User: The target is a SAM domain-containing protein from Rhizopus.

Target sequence: MEEEFCCNCDSYSKHYEFEGKKQIEVFLDIHDLSQYYDTFINEGFDRILSLLDITESDLISLNVKRGHRRLLQRAIATVRGVPVSTPIIILPY

Starting nanobody, numbered sequentially: DVQLVESGGGLVQPGGSLRLSCAASGDINIISAMGWYRQAPGKQRELVATIKYSGKTNYADSVKGRFTISRDNAKNTVYLQMNSLRPEDTAVYYCNATEVDLLFISYNYWGQGTLVTVSS

The two are predicted to dock like this:
């Protein structure tokens, strides 16, 4: 079984890039926001750490619908450990 | 760690049906995907079906229309309903699950396998 270890992972650079995009895909799938996958990847939001710092201004420029922006912002706050009972602050920038 | 336990394998006649189950247990954050793979004697392990947290599915061409994968996110359990079974479906069926941590790093887990035999 170890001999069948992922052939698509032979290149360290390709493996790391694949892992990042996989993280974004999984994050969006879990929150039912998969419609934005291509948009995020095309704009370089292809690492979870980059996604965690996405701003309201970024999301507006990416044409993410207002309600979906709030859902995404709440999901990010949850990853950062902010309780659901704590209101999130939406910065206009 | 996550442990996967399969059940539901057995002997069945061609045209028959079986339902496989696989439950994940242990220190689980989120099971982002679950699936079934199979390995017949002398062959490589092959994908049968996968299902994402959202419920989106993917099937191998050889099983489309005959097999149905489903999951219960609250129980961290995946099911494979296998209908219209053929002798070529004979294999050990392995459950696979992908868990993600708080930073969405993926970890893969495999079950021990359950034998499905389809014979006259």
């Amino acid at each position: 079984m170890e001999e069948e270890f992922c052939c698509n992972c032979d290149s360290y650079s390709k493996h790391y890039e694949f892992e990042g995009k996989k993280q974004i895909e999984v994050f969006l799938d879990i929150h039912d926001l998969s419609q934005y996958y291509d948009t995020f990847i095309n704009e370089g939001f292809d690492r979870i750490l980059s996604l965690l710092d996405i701003t309201e201004s970024d999301l507006i420029s990416l044409n993410v619908k207002r309600g979906h922006r709030r859902l995404l912002q709440r999901a990010i706050a949850t990853v950062r450990g902010v309780p659901v009972s704590t209101p999130i602050i939406i910065l206009p920038y | 760690d996550v442990q996967l336990v399969e059940s539901g394998g057995g002997l069945v006649q061609p045209g028959g049906s079986l339902r496989l189950s696989c439950a994940a247990s242990g220190d689980i954050n989120i099971i982002s995907a679950m699936g079934w793979y199979r390995q017949a004697p002398g062959k490589q392990r092959e994908l049968v079906a996968t299902i994402k947290y959202s419920g989106k599915t993917n099937y191998a061409d050889s099983v489309k229309g005959r097999f149905t994968i489903s999951r219960d996110n609250a129980k961290n359990t995946v099911y494979l309903q296998m209908n219209s079974l053929r002798p070529e479906d004979t294999a050990v069926y392995y459950c696979n699950a992908t868990e993600v941590d708080l930073l969405f790093i993926s970890y893969n887990y495999w079950g021990q396998g359950t034998l499905v035999t389809v014979s006259s």

Reply: Every structure and binding outcome here comes from prediction, and none from measurement.

User: What does the first trial, I30G in CDR1, do?

Reply: It is predicted to impair binding severely. The binder's Ile30 rests against the target's own Ile30, and with glycine there the model cannot place the binder reliably. Losing that hydrophobic side chain, or loosening the loop, could be responsible. The starting design remains the parent.

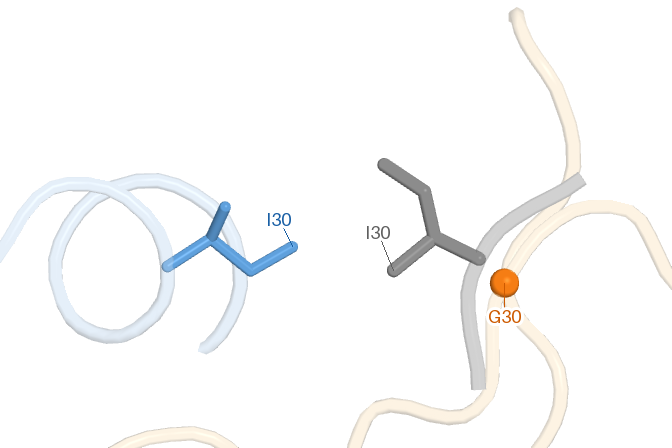
The I30G mutation beside target Ile30, with the old side chain gray, the new one orange and target residues blue. Each close-up shows one of several predicted models, with close polar atoms joined by dashes; the text goes by what most predictions agree on, which may be fewer bonds.

User: What about Y53D in CDR2 with F104Y in CDR3?

Reply: The pair ranks far lower, with no dependable pose. In the parent, Tyr53 lies against target Ile30, while Phe104 nestles among target Gln23, Val26, Phe27, Ile30 and Ile48. Both mutations bring polar groups to a largely hydrophobic surface, so either could be at fault.

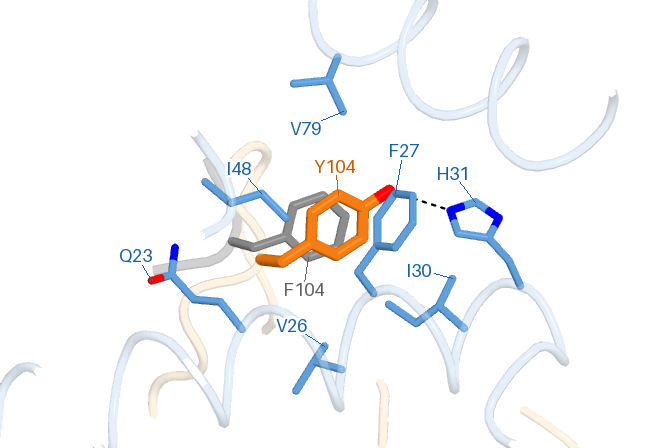
F104Y among target Gln23, Val26, Phe27, Ile30, His31, Ile48 and Val79.

User: And T98E in CDR3?

Reply: This is computed to be favorable. Thr98 has no lasting contact with the target, whereas the longer, negatively charged glutamate forms a salt bridge with target Lys22. The pose shifts, and the binder's Tyr53 gains a backbone hydrogen bond to target Asp29. Both probably help, and this design becomes the parent.

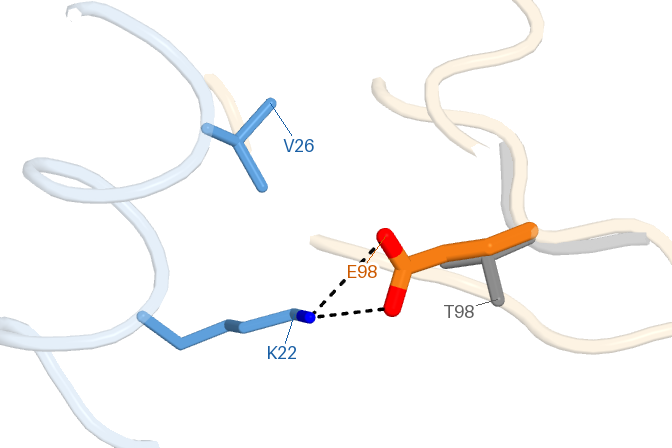
T98E with target Lys22 and Val26, the old binder laid onto the new pose.

User: How do S32F in CDR1 and L102M in CDR3 fare?

Reply: They are expected to reduce affinity. Phe32 keeps the serine's contact with target Val26 and also reaches Asp29, while Met102, like the leucine, only grazes target Val79. The bond from the binder's Tyr53 to Asp29 disappears. The bulky ring may crowd that spot, though the two effects cannot be separated.

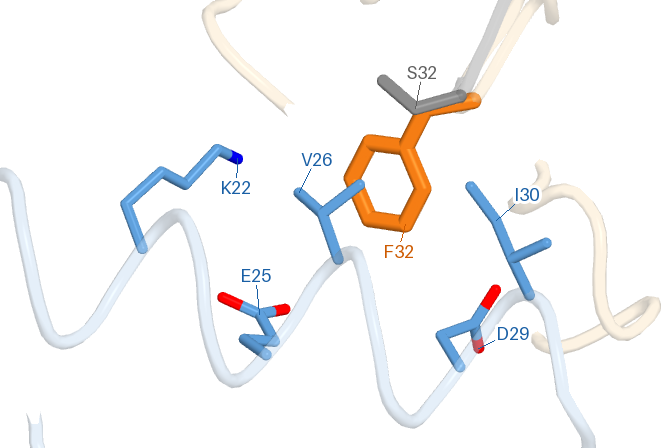
S32F near target Lys22, Glu25, Val26, Asp29 and Ile30.

User: What happens with E99N and I105V, both in CDR3?

Reply: The design is more likely to bind, by the model, and becomes the parent. The smaller Val105 settles against target Gln23, which isoleucine only brushed. Neither residue at 99 engages the target steadily, although the mutation removes a negative charge. The gain could come from either change.

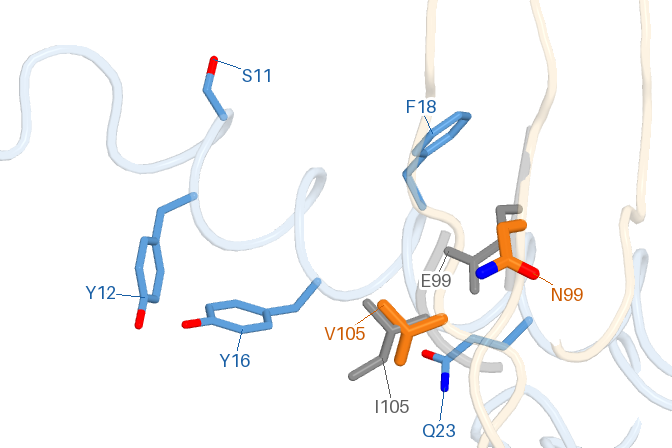
I105V and E99N with target Ser11, Tyr12, Tyr16, Phe18 and Gln23.

User: What about N99D with S106L in the same loop?

Reply: The combination is computed to be unfavorable. Asp99 restores a negative charge and still finds no steady partner. Leu106 presses against target Lys22, Gln23 and Val26, where serine only skimmed Lys22 and Val26. The backbone hydrogen bond to Gln23 moves from the binder's Leu103 to Phe104, which loses its packing against that residue. The extra bulk may disturb the loop, or the charge may be the cost.

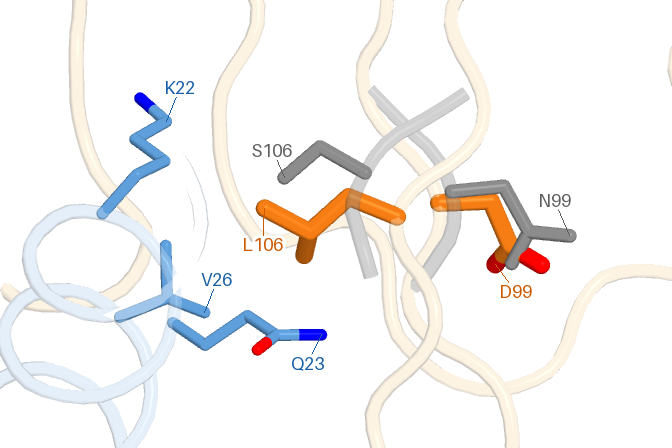
S106L and N99D with target Lys22, Gln23 and Val26.

User: And L103N alone, also in CDR3?

Reply: It ranks lower. Asparagine keeps leucine's backbone hydrogen bond to target Gln23, so the contacts do not explain the drop. A polar side chain may be less at home near target Ile48 and Leu52.

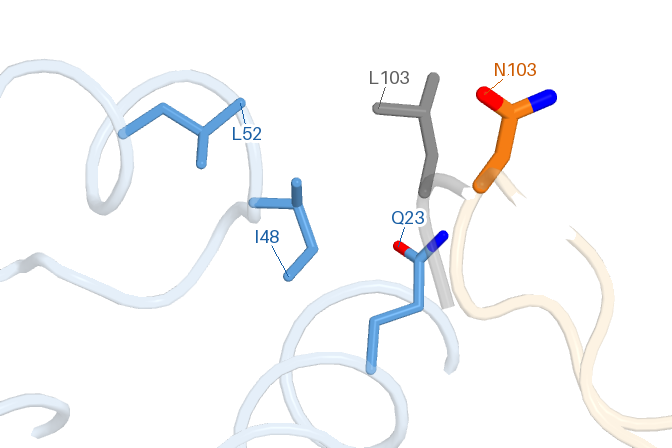
L103N with target Gln23, Ile48 and Leu52.

User: How does S54V in CDR2 do alongside E98D?

Reply: The model predicts impaired binding. Ser54 hydrogen-bonds to target Asp29 through both backbone and side chain; valine loses both bonds and lies against target Ile30 and Asp32. The shorter Asp98 gives up the salt bridge to target Lys22 and merely brushes Met1.

As the pose shifts, the binder's Lys52 trades target Glu25 for Asp29, and Tyr53 loses its hydrogen bond. A new contact between binder Ser32 and target Ile30 apparently cannot compensate.

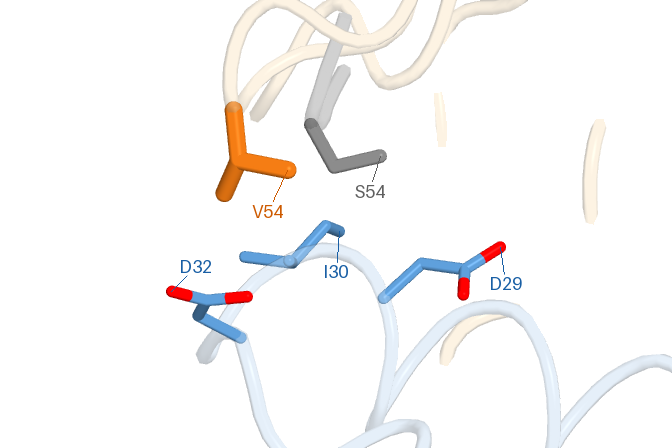
S54V beside target Asp29, Ile30 and Asp32.

User: What about S54G with L103H?

Reply: That design is much less likely to bind, by the model. Gly54 retains the backbone bond to target Asp29 but has no hydroxyl for the second bond. His103 keeps the backbone bond to target Gln23, yet the pose moves and the binder's Phe104 loses touch with target Ile30. Both mutations may contribute.

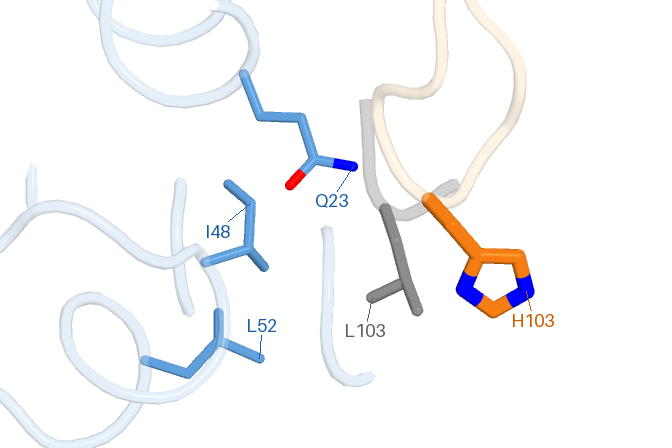
L103H with target Gln23, Ile48 and Leu52.

User: And I30F with L103Y?

Reply: These are computed to be strongly unfavorable. The parent's Ile30 meets target Ile30 and its Leu103 bonds to target Gln23, but the mutant yields no trustworthy pose to compare. One or both rings may be too bulky.

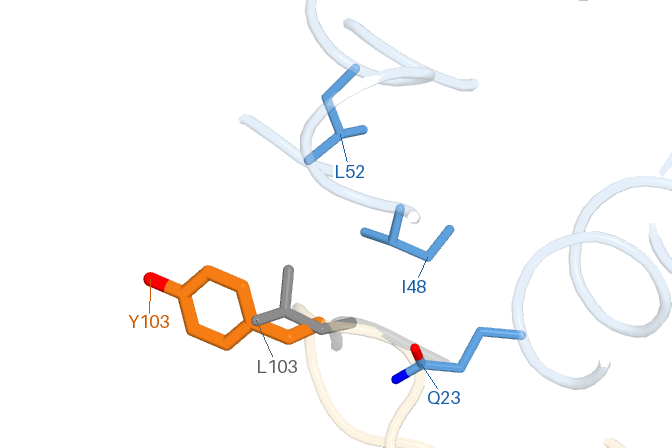
L103Y with target Gln23, Ile48 and Leu52.

User: What do V100A and L102Q do in CDR3?

Reply: Together they are expected to enhance affinity, and they carry forward into the parent. Val100 lightly touches target Val26 and Ile30, and alanine skims only Val26. Gln102 grazes target Val79 just as leucine does. The contacts offer no clear explanation, though trimming hydrophobic groups that do little packing might suit the loop.

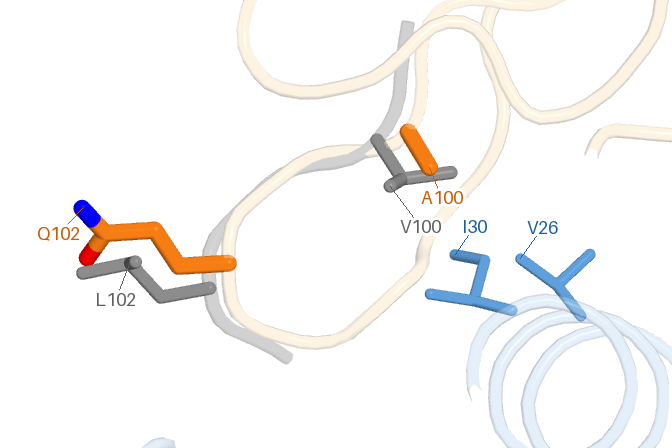
V100A and L102Q with target Val26 and Ile30.

User: How about Y53L?

Reply: It is predicted to impair binding. Leucine preserves tyrosine's contact with target Ile30 but loses the backbone hydrogen bond to Asp29. The pose shifts, and the binder's Ser32 comes away from target Val26. The ring may help hold the backbone in position, which hydrophobicity alone does not seem to achieve.

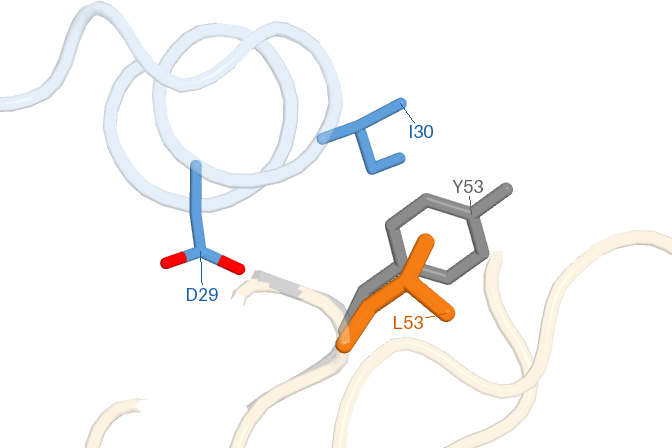
Y53L beside target Asp29 and Ile30.

User: And L103K?

Reply: Lysine ranks lower than leucine. The pose moves, but the backbone bond to target Gln23 survives, so the contacts give no clear cause. With the asparagine, histidine and tyrosine results, this suggests that the position prefers a nonpolar, aliphatic side chain.

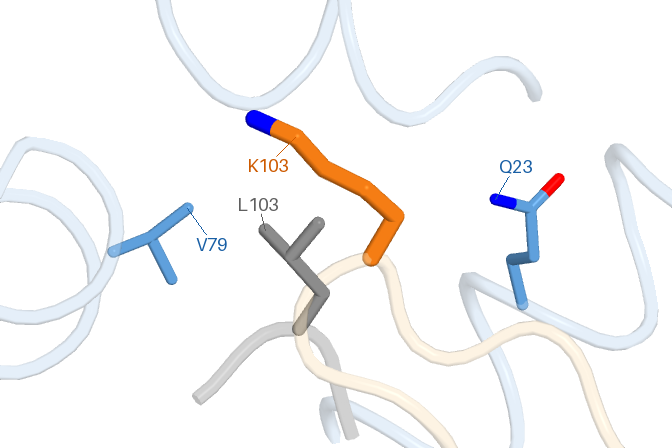
L103K with target Gln23 and Val79.

User: What does N96M do at the base of CDR3?

Reply: Predicted binding is essentially unchanged, and the parent stays. Asn96 lies against target Met1, while the methionine replacing it makes no steady contact. That contact with the end of the target chain seems dispensable.

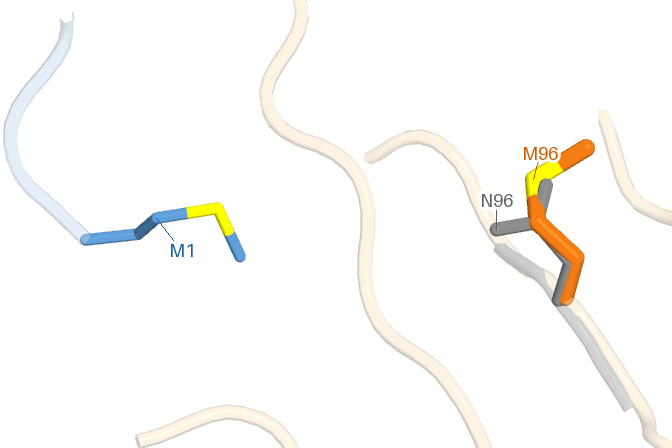
N96M near target Met1.

User: What about Y53T with Q102F?

Reply: Affinity is expected to fall. Thr53 loses tyrosine's backbone bond to target Asp29 and only brushes Asp29 and Ile30. Phe102, despite its size, grazes target Val79 as glutamine does. The Y53L result makes the missing tyrosine a plausible cause, without clearing Phe102.

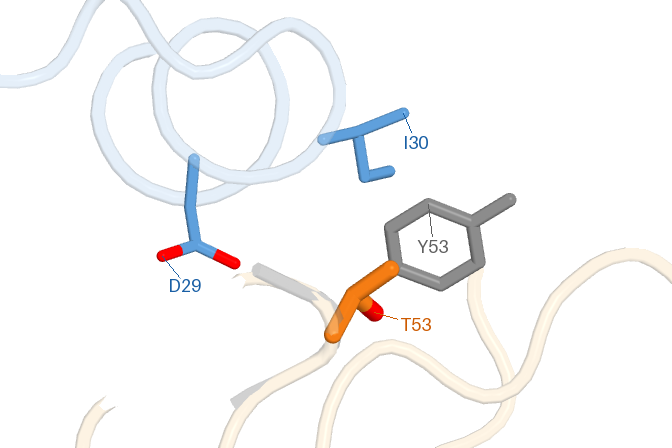
Y53T beside target Asp29 and Ile30.

User: And S106R?

Reply: It is computed to be unfavorable. Where serine only skims target Lys22 and Val26, arginine presses against both and forms a salt bridge with target Glu19. The binder's Leu103 also gains contact with target Ile48. However, arginine puts a positive charge beside Lys22, and the salt bridge from binder Glu98 to that lysine is lost. As with leucine here, a larger side chain seems to add contacts while disrupting existing ones.

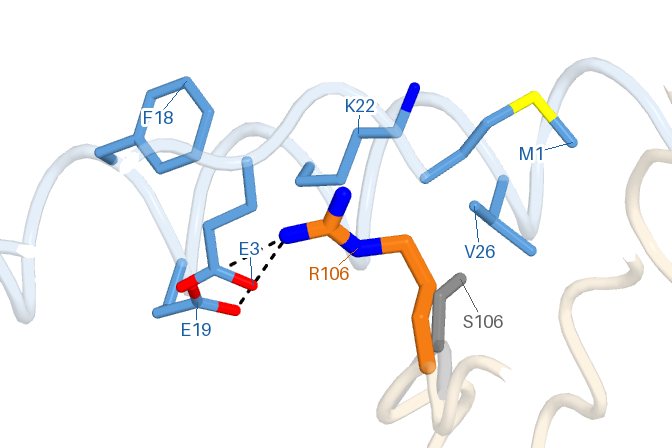
S106R with target Met1, Glu3, Phe18, Glu19, Lys22 and Val26.

User: How do S54G and F104N do together?

Reply: They rank far lower. Phe104 spans target Gln23, Val26, Phe27, Ile30, Ile48 and Val79, while the small, polar asparagine loses the isoleucines and Val79. Gly54 again lacks the side-chain bond to target Asp29. The binder's Lys52 gains packing against target Glu25, apparently little compensation for weakening two sites.

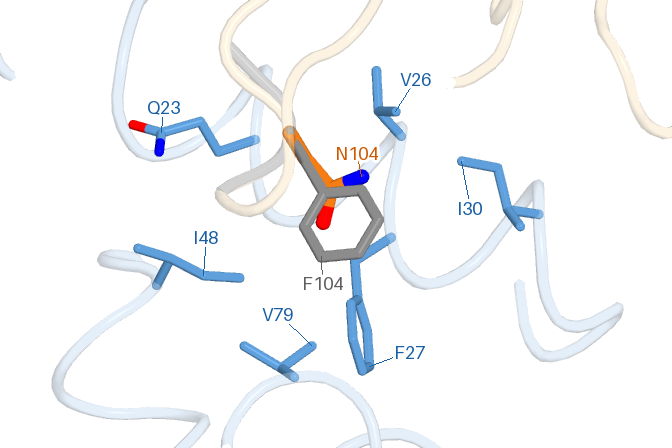
F104N among target Gln23, Val26, Phe27, Ile30, Ile48 and Val79.

User: And F104N with N108S in CDR3?

Reply: This too is predicted to impair binding severely. The pose shifts, and Asn104 keeps only target Val26 and Phe27 from the patch that phenylalanine covers. Ser108 loses asparagine's faint contact with target Met1, and binder Lys56 gains a hydrogen bond to target Ser34. Both F104N designs fall sharply, which points to the missing ring, although that mutation is never tested alone.

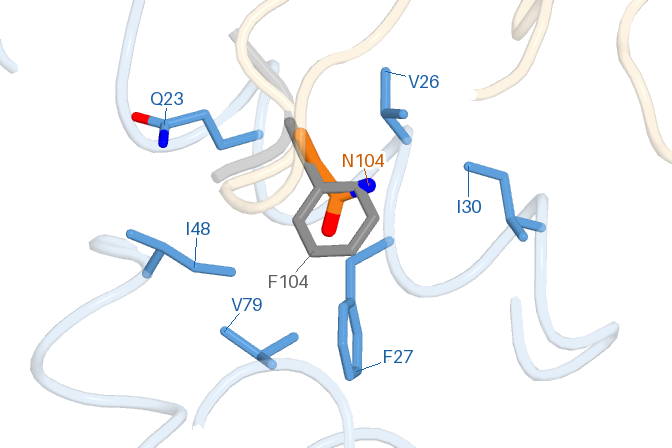
F104N with target Gln23, Val26, Phe27, Ile30, Ile48 and Val79.

User: Which design comes out best overall?

Reply: The parent carrying T98E, E99N, V100A, L102Q and I105V, all in CDR3. It ranks far higher than the start, and its predicted interface is confident.

Final sequence: DVQLVESGGGLVQPGGSLRLSCAASGDINIISAMGWYRQAPGKQRELVATIKYSGKTNYADSVKGRFTISRDNAKNTVYLQMNSLRPEDTAVYYCNAENADQLFVSYNYWGQGTLVTVSS

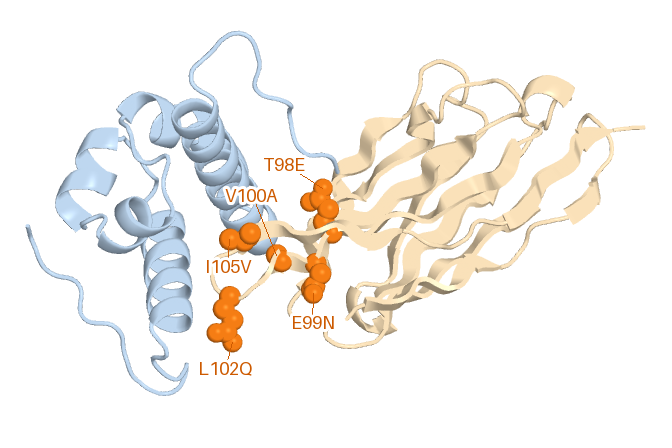
The whole final complex, with the target pale blue, the binder pale orange and side chains that differ from the start as orange spheres.

User: So what does this target want from a binder?

Reply: The predictions favor hydrophobic cover for the helical surface around target Val26 and Ile30, with polar partners at its edges. Binder Phe104 supplies a nonpolar ring that reaches across to target Phe27, Ile48 and Val79, while binder Ile30 and Tyr53 meet target Ile30. Tyr53 and the small, hydroxyl-bearing Ser54 hydrogen-bond to target Asp29. Binder Lys52 pairs with target Glu25, and Glu98 has the charge and length to reach target Lys22.

Beside target Gln23, the predictions favor the binder's aliphatic Leu103 and Val105, with a small serine at 106. The best design also has neutral Asn99, small Ala100 and polar Gln102, though these and Val105 arrive in pairs, so their individual worth is uncertain.

In the binder, the predictions argue against glycine at 30, replacing Tyr53 or Ser54, polar residues at 103 or 104, and bulk at 106 or possibly 32. They also disfavor positive charge near target Lys22, and extra contacts that come at the cost of the existing hydrogen bonds and salt bridges.